Researcher: The target is a ParB/Sulfiredoxin domain-containing protein from Pseudomonadota, and the site is an acidic stretch of loops, strands and the start of a helix.

Target sequence: MGDVAISNYNIVTLPVAQLRPSEEIELERAQMLAQVIAEEGRWTQPILVECSQSVIMDGHHRHFCATTLNLSFVPCVVLSYDDPNLDVTYWRDSTPVDVEQIIKAGLSGDLMKSKTTRHRLHVQLPSCSVDLNELK

Starting nanobody, numbered sequentially rather than by an antibody scheme: QVQLQESGGGLVQAGGSLRLSCAASGYTVSSGKNGWYRQAPGKEREFVAAISRKGYTAYADSVKGRFTISRDNAKNTVYLQMNSLKPEDTAVYYCAAFVFSLSSKYYWGQGTQVTVSS

Folding the sequences together gives this model.
């Protein structure tokens, strides 16, 4: 049986309240982003979410924006850490990233500092353009 | 204790081939996600290739069709076959592993130099 490349990512709409942040946000940046999203009236960048516990991998500022804009739902891409297109590093050091620590932060609410981990997906994500009124 | 040791780097002319090896200990390569990354001087470390536990592979666009990631469970070793090498492939190549356990972590090797001369 040969190797099979992962070819598709699906956008799913999840309750905002289901998502578990693992990192703090930078408030001024998040507020500016919320204004941009409100002016556009559409959600275009899905949040990356871990498949078992709904811990946010990437999109903490967008998650804050969803709460600020009083949205009930947000577009997401659900991923496994086994995905060969996904990696994670620390922004500020070269030590082995502790994924268990990321999950624990999301479950406990004891958030890591902003920009602690860097989750990258090495393929282009599917685009979306969802009217904010559909997410309320 | 997970350890990764790269080998097989060296100097090669453009158009040539090299095979990198990553000898693993402290886990079984088939039970982890394994990958290769590279870093050229003055640049960030970049993704090259990875293989999941289930055998799904991914490649950076710059290496698709030229590089192949594989593993040999009997030797507990991950390989990167690099064909049609270009000077732009010159870098230190790092083996990486994500080991699935209660203390799931990403591990890195020390790197092996690949130099492709024109």
């Amino acid at each position: 049986m040969g190797d099979v490349a992962i070819s598709n990512y699906n956008i799913v709409t999840l309750p905002v309240a289901q998502l578990r942040p693992s990192e703090e946000i930078e408030l001024e940046r998040a507020q500016m982003l919320a204004q941009v999203i409100a002016e556009e009236g559409r959600w275009t960048q899905p949040i990356l979410v871990e498949c078992s516990q709904s811990v946010i991998m990437d999109g903490h500022h967008r998650h804050f924006c969803a709460t600020t804009l009083n949205l009930s739902f947000v577009p997401c891409v659900v991923l496994s850490y086994d995905d060969p297109n996904l990696d994670v590093t620390y922004w500020r050091d070269s030590t082995p990233v502790d994924v268990e620590q990321i999950i624990k932060a999301g479950l406990s609410g004891d958030l890591m500092k902003s920009k602690t981990t860097r989750h990258r997906l090495h393929v282009q994500l599917p685009s979306c353009s969802v009217d904010l009124n559909e997410l309320k | 204790q997970v350890q990764l040791q790269e080998s097989g780097g060296g100097l090669v002319q453009a158009g040539g081939s090299l095979r990198l090896s990553c000898a693993a200990s402290g886990y079984t390569v088939s039970s982890g996600k394994n990958g290769w990354y590279r870093q050229a001087p003055g640049k960030e470390r970049e993704f090259v290739a990875a293989i999941s536990r289930k055998g799904y592979t991914a490649y950076a666009d710059s290496v698709k069709g030229r590089f192949t990631i594989s593993r040999d469970n009997a030797k507990n070793t991950v390989y990167l076959q690099m064909n049609s090498l270009k000077p732009e492939d010159t870098a230190v190549y790092y083996c990486a592993a994500f080991v699935f356990s209660l203390s799931s972590k990403y591990y890195w090797g020390q790197g092996t130099q690949v130099t492709v001369s024109s």

How do they meet?

Modeller: All structures and outcomes here are computed, with no experiments behind them. The binder's K33, A50, S52 and R53 surround the target segment from Y81 to L86, while CDR3 reaches target Y81 and V97 to V99. Framework residues Y37, E44 and F47 meet target D87, R118 and H122, respectively.

Researcher: What does Y to Q at position 106, in CDR3, do?

Modeller: The mutant is about as likely to bind, by the model, so the starting design stays. Tyrosine rests against target V88 and V99 and shares a backbone hydrogen bond with V97, whereas glutamine only grazes this area. The contacts don't explain why that costs so little.

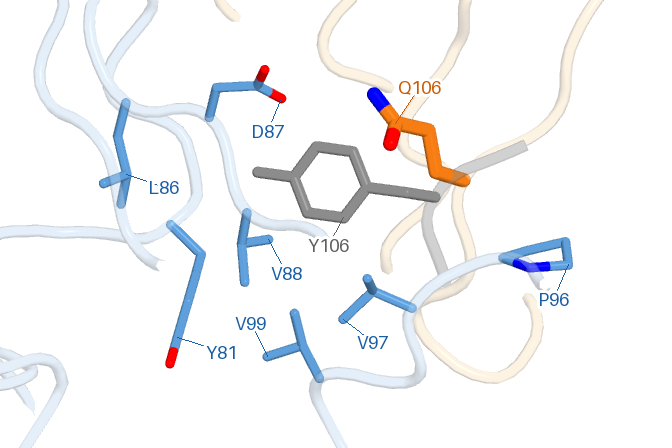
Y to Q at position 106, with the old side chain gray, the new one orange and target residues, including V88, V97 and V99, blue. These views use one predicted model apiece and draw its polar contacts as dashes; the text follows the consensus of the predictions, so the two can differ.

Researcher: And K to R at position 33 in CDR1, with S to T at position 52 in CDR2?

Modeller: The pair is predicted to destabilize the complex greatly and is dropped. K33 hydrogen-bonds to the backbone of target Y81, D83 and L86, and S52 sits against target D82 and P84. The mutant has no reliable placement. Either larger side chain might crowd this loop.

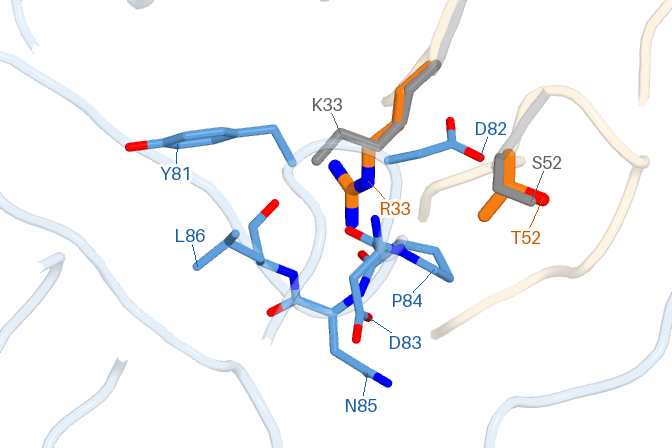
K to R at position 33 and S to T at position 52, overlaid on the earlier pose beside target Y81 to L86.

Researcher: What about A to Y at position 50, in CDR2?

Modeller: By the model, this mutant is far less likely to bind, so alanine stays. Its methyl group lies against target P84. With tyrosine no convincing pose emerges, suggesting there is no room for a ring.

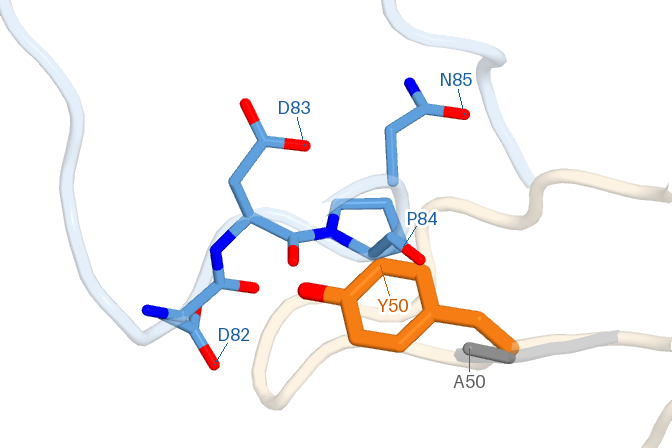
A to Y at position 50, overlaid on the earlier pose near target D82 to N85.

Researcher: How does Y to R at position 106 fare?

Modeller: Predicted stability is about unchanged, and the substitution isn't kept. Arginine trades tyrosine's contacts with target V88, V97 and V99 for a salt bridge to D87, while binder E44 loses its bridge to target R118. Gains and losses may cancel.

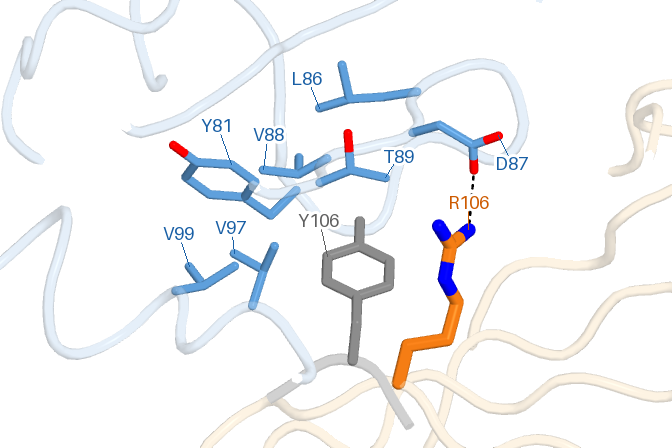
Y to R at position 106, with target D87, V88, V97 and V99.

Researcher: Take A to G at position 58 in CDR2, with S to L at position 104 in CDR3.

Modeller: Together they are predicted to stabilize the complex, making this the best design so far. Serine offers only a backbone hydrogen bond to target V99; leucine lies against V99, E100 and I103 and makes a backbone bond to E100. Glycine largely gives up alanine's contact with target P84 and N85, and binder Y106 loses its bond to target V97. Added hydrophobic burial may help, but neither substitution is isolated.

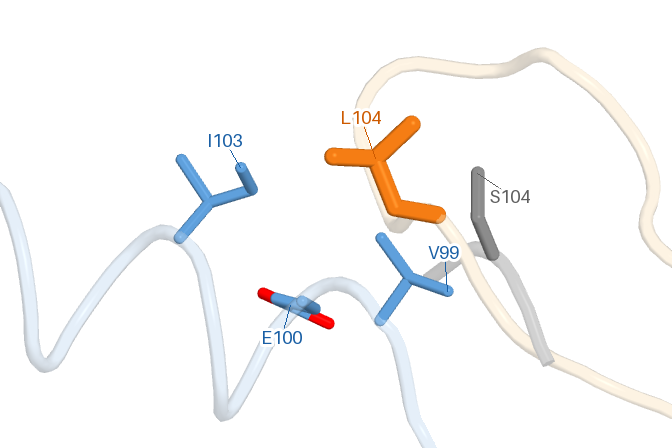
S to L at position 104, with target V99, E100 and I103.

Researcher: What of T to V at position 57 in CDR2, plus S to A at position 103 in CDR3?

Modeller: Binding is about equally likely, by the model, and neither is retained. Both original residues merely brush the target. Valine reaches target D3 and V4, while alanine loses serine's faint contact with target E100. These positions appear peripheral.

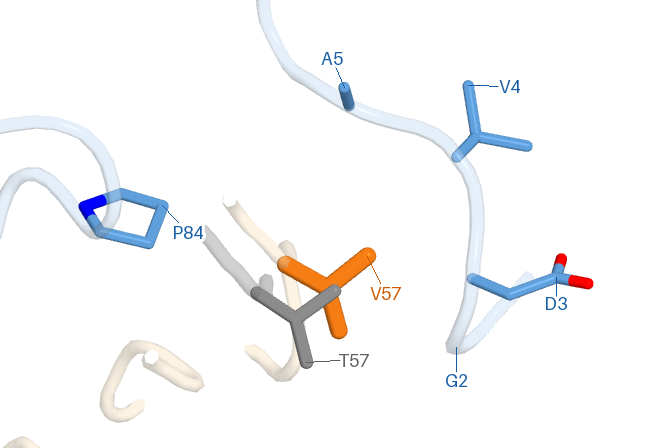
T to V at position 57, with target D3, V4 and P84.

Researcher: And G to S at position 58, with F to Y at position 100 in CDR3?

Modeller: This mutant is much less likely to bind, by the model, and is set aside. Serine gains contact with target P84 and a hydrogen bond to N85, but tyrosine loses phenylalanine's contact with target D82, as does binder S52. A looser hold on D82 may outweigh the new bond, though either substitution could be responsible.

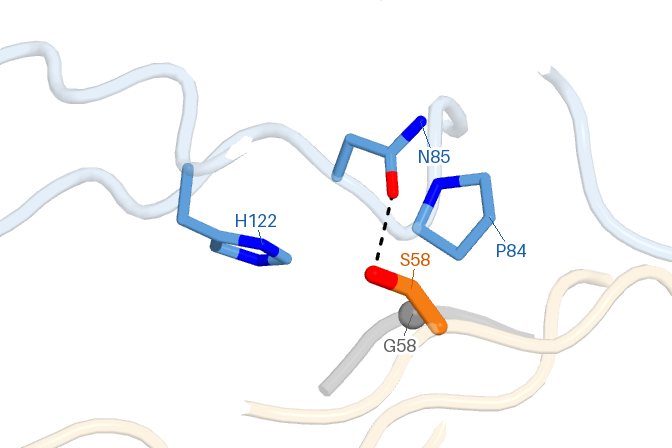
G to S at position 58, with target P84, N85 and H122.

Researcher: What does Y to Q at position 106 do alongside G58 and L104?

Modeller: Here it is predicted to stabilize the complex, and it joins the best design so far. In this background tyrosine rests only on target P96. Glutamine keeps that contact and hydrogen-bonds to the backbone of target V97 through both its own backbone and its side chain. The same substitution is neutral in the starting design, perhaps because tyrosine has more to lose there.

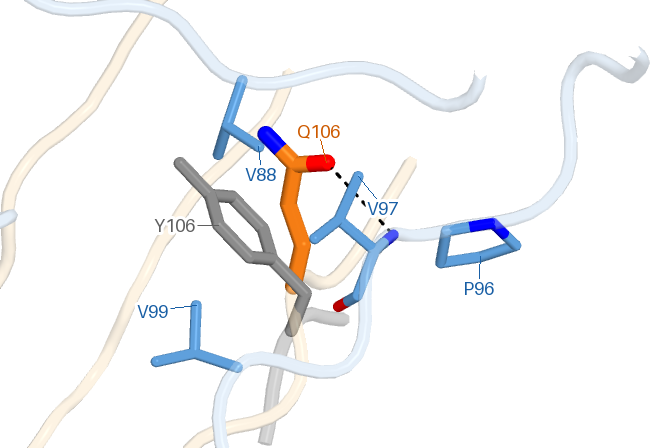
Y to Q at position 106, with target V88, P96, V97 and V99.

Researcher: How about F to L at position 98, in CDR3?

Modeller: The mutant is more likely to bind, by the model, and becomes the best design so far. Phenylalanine at this stage touches only target V99, while leucine meets both Y81 and V99. Binder L104 regains its backbone bond to target E100, lost in the previous step, and binder Q106 adds a bond to target V88's backbone. The smaller hydrophobic side chain may let CDR3 settle more snugly.

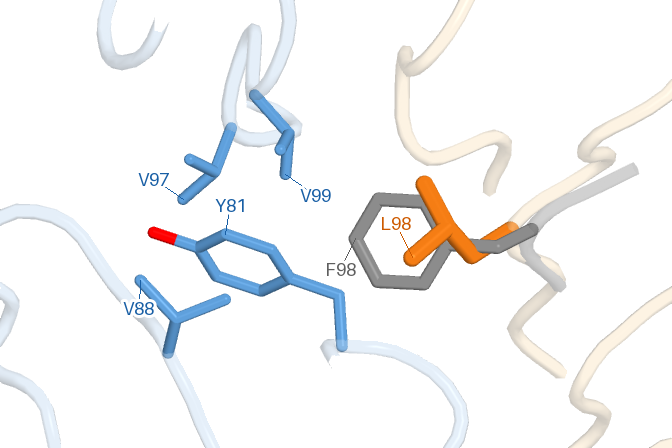
F to L at position 98, with target Y81, V88, V97 and V99.

Researcher: Consider R to Y at position 53 in CDR2, with K to Y at position 105 in CDR3.

Modeller: These are predicted to destabilize the complex severely, so both are discarded. Y53 preserves the backbone bond and packing with target D82, but not arginine's salt bridge. Y105 loses lysine's bridge to target E100 and scarcely reaches D98. Removing two positive charges from an acidic site probably explains this, though their shares are unknown.

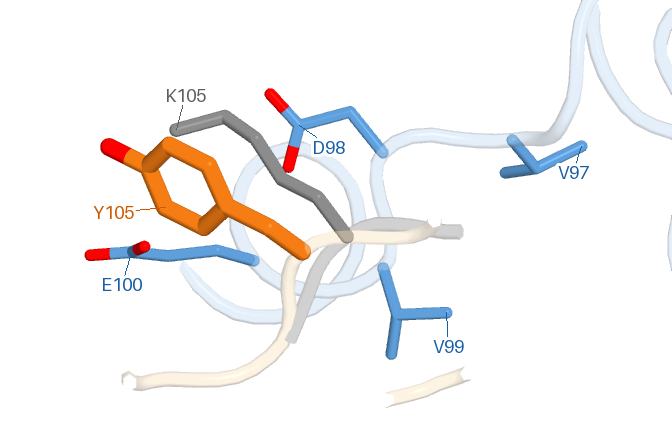
K to Y at position 105, with target V97 to E100.

Researcher: And S to D at position 52, with R to D at position 53?

Modeller: Binding becomes far less likely, by the model, and the pair is rejected. Both original residues contact target D82, whereas the mutant cannot be placed with confidence. Two carboxylates beside that aspartate would plausibly repel it.

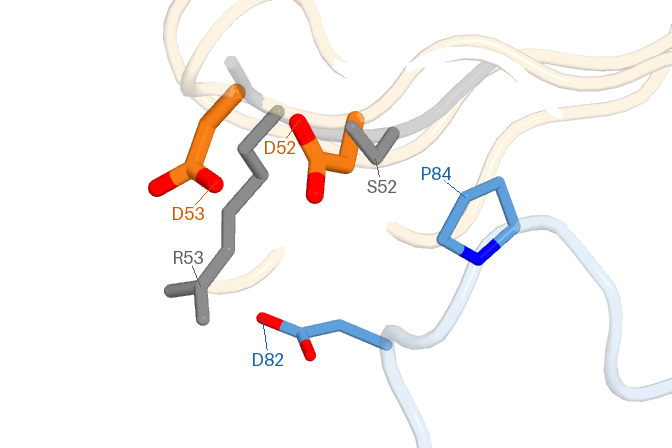
S to D at position 52 and R to D at position 53, with target D82 and P84.

Researcher: What happens with L to I at position 104?

Modeller: The complex is predicted to be about as stable, so leucine remains. Isoleucine keeps both backbone bonds to target V99 and E100 and still leans on V99, though no longer on E100. Side-chain branching seems to matter little here.

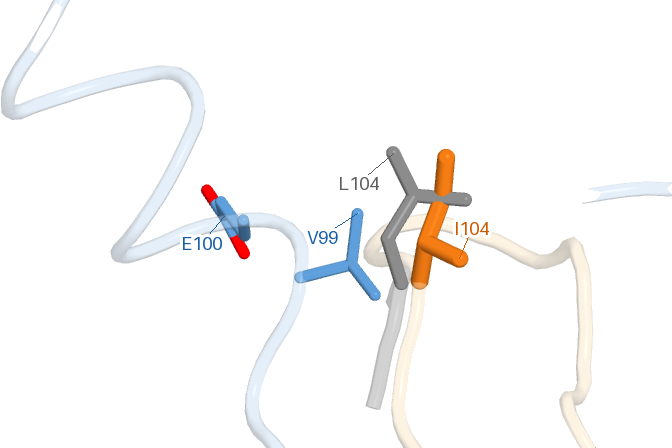
L to I at position 104, with target V99 and E100.

Researcher: What about S to M at position 52, with L to F at position 98?

Modeller: The combination is predicted to destabilize the complex sharply and isn't adopted. Serine's fit against target D82 and P84, and leucine's against Y81 and V99, give way to an uncertain pose. Earlier designs accommodate phenylalanine, so methionine's bulk is a suspect, but it is never tested alone.

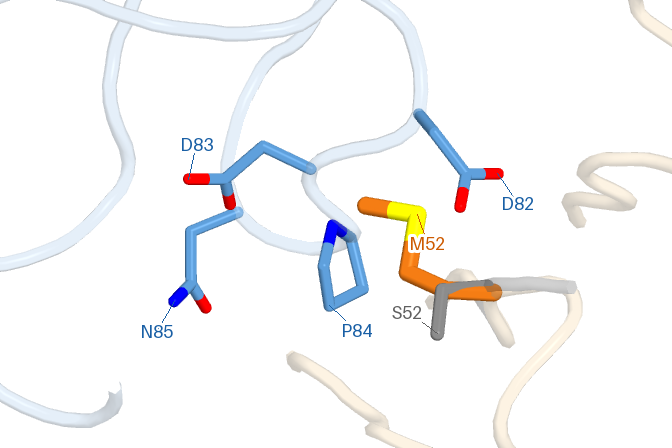
S to M at position 52, overlaid on the earlier pose near target D82 to N85.

Researcher: And T to N at position 57?

Modeller: By the model, the chance of binding hardly moves, and threonine stays. Both side chains only skim target P84 and N85, consistent with a position at the rim.

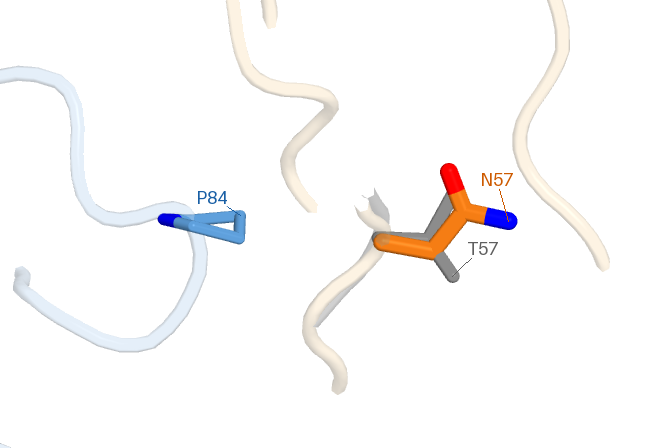
T to N at position 57, with target P84.

Researcher: How does K to H at position 33 fare?

Modeller: It leaves the nanobody far less likely to bind, by the model, so lysine is kept. No dependable pose remains. Histidine is shorter and mostly uncharged, and probably cannot replace lysine's ammonium group among the backbone carbonyls of target Y81, D83 and L86.

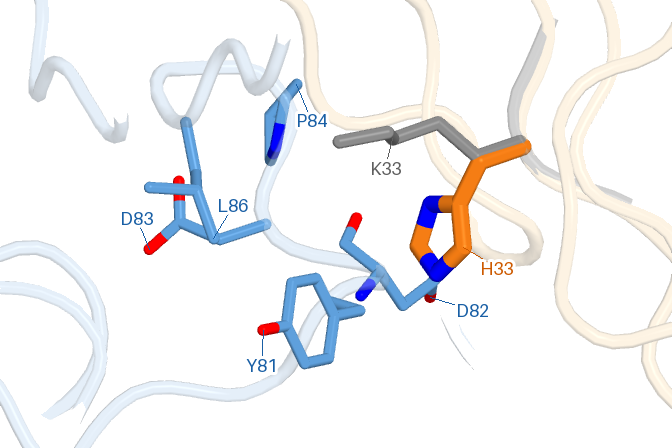
K to H at position 33, overlaid on the earlier pose near target Y81, D83 and L86.

Researcher: Take F to K at position 100, with K to R at position 105.

Modeller: This pair is predicted to destabilize the complex and isn't carried forward. K100 loses the ring's contacts with target Y81 and D82, while R105 forms a salt bridge with target D98 instead of E100. Binder Y37 and Q106 also lose hydrogen bonds. The missing ring may matter, but the two effects can't be separated.

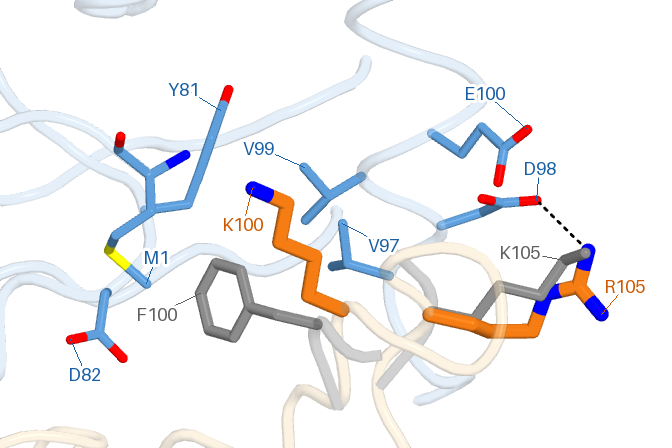
F to K at position 100 and K to R at position 105, with target Y81, D82, D98 and E100.

Researcher: What does S to Y at position 103 do?

Modeller: Predicted stability holds roughly level, and serine stays. Tyrosine lies against target E100, which serine only grazes, but this probably exposed contact seems to add little.

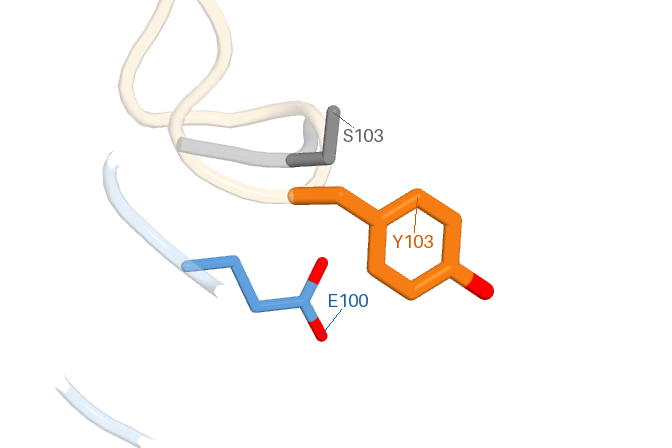
S to Y at position 103, with target E100.

Researcher: Which design comes out best overall?

Modeller: The one combining A to G at position 58, F to L at position 98, S to L at position 104 and Y to Q at position 106. By the model, it is far more likely to bind than the starting design, and its interface is confidently predicted.

Final sequence: QVQLQESGGGLVQAGGSLRLSCAASGYTVSSGKNGWYRQAPGKEREFVAAISRKGYTGYADSVKGRFTISRDNAKNTVYLQMNSLKPEDTAVYYCAALVFSLSLKQYWGQGTQVTVSS

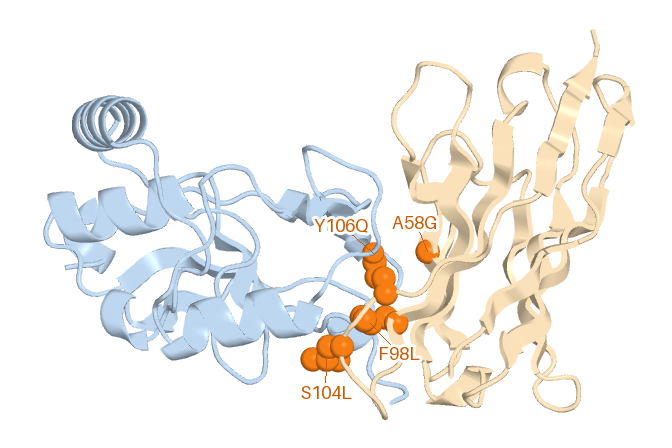
The whole final complex, with the target pale blue, the binder pale orange and the side chains that differ from the start as orange spheres.

Researcher: So what does this target want from a binder?

Modeller: At the target loop around D82, the predictions favor binder K33 to bond with the backbone, small residues at positions 50 and 52 against target P84, and R53 to pair with target D82.

In CDR3, they favor leucine at 98 and phenylalanine at 100 against target Y81, leucine or isoleucine at 104 against target V99, and a positive charge at 105 near target D98 and E100. With G58 and L104 present, glutamine at 106 suits the target backbone at V97. Framework Y37, E44 and F47 supply further contacts, though they are never varied, while positions 57 and 103 tolerate the substitutions tried.

The predictions argue against replacing K33, adding bulk at 50 or 52, placing acids beside target D82, or stripping the positive charges at 53 and 105. The preferences at 52, 53, 58, 100 and 105, and for leucine over serine at 104, rest on paired substitutions and are less certain.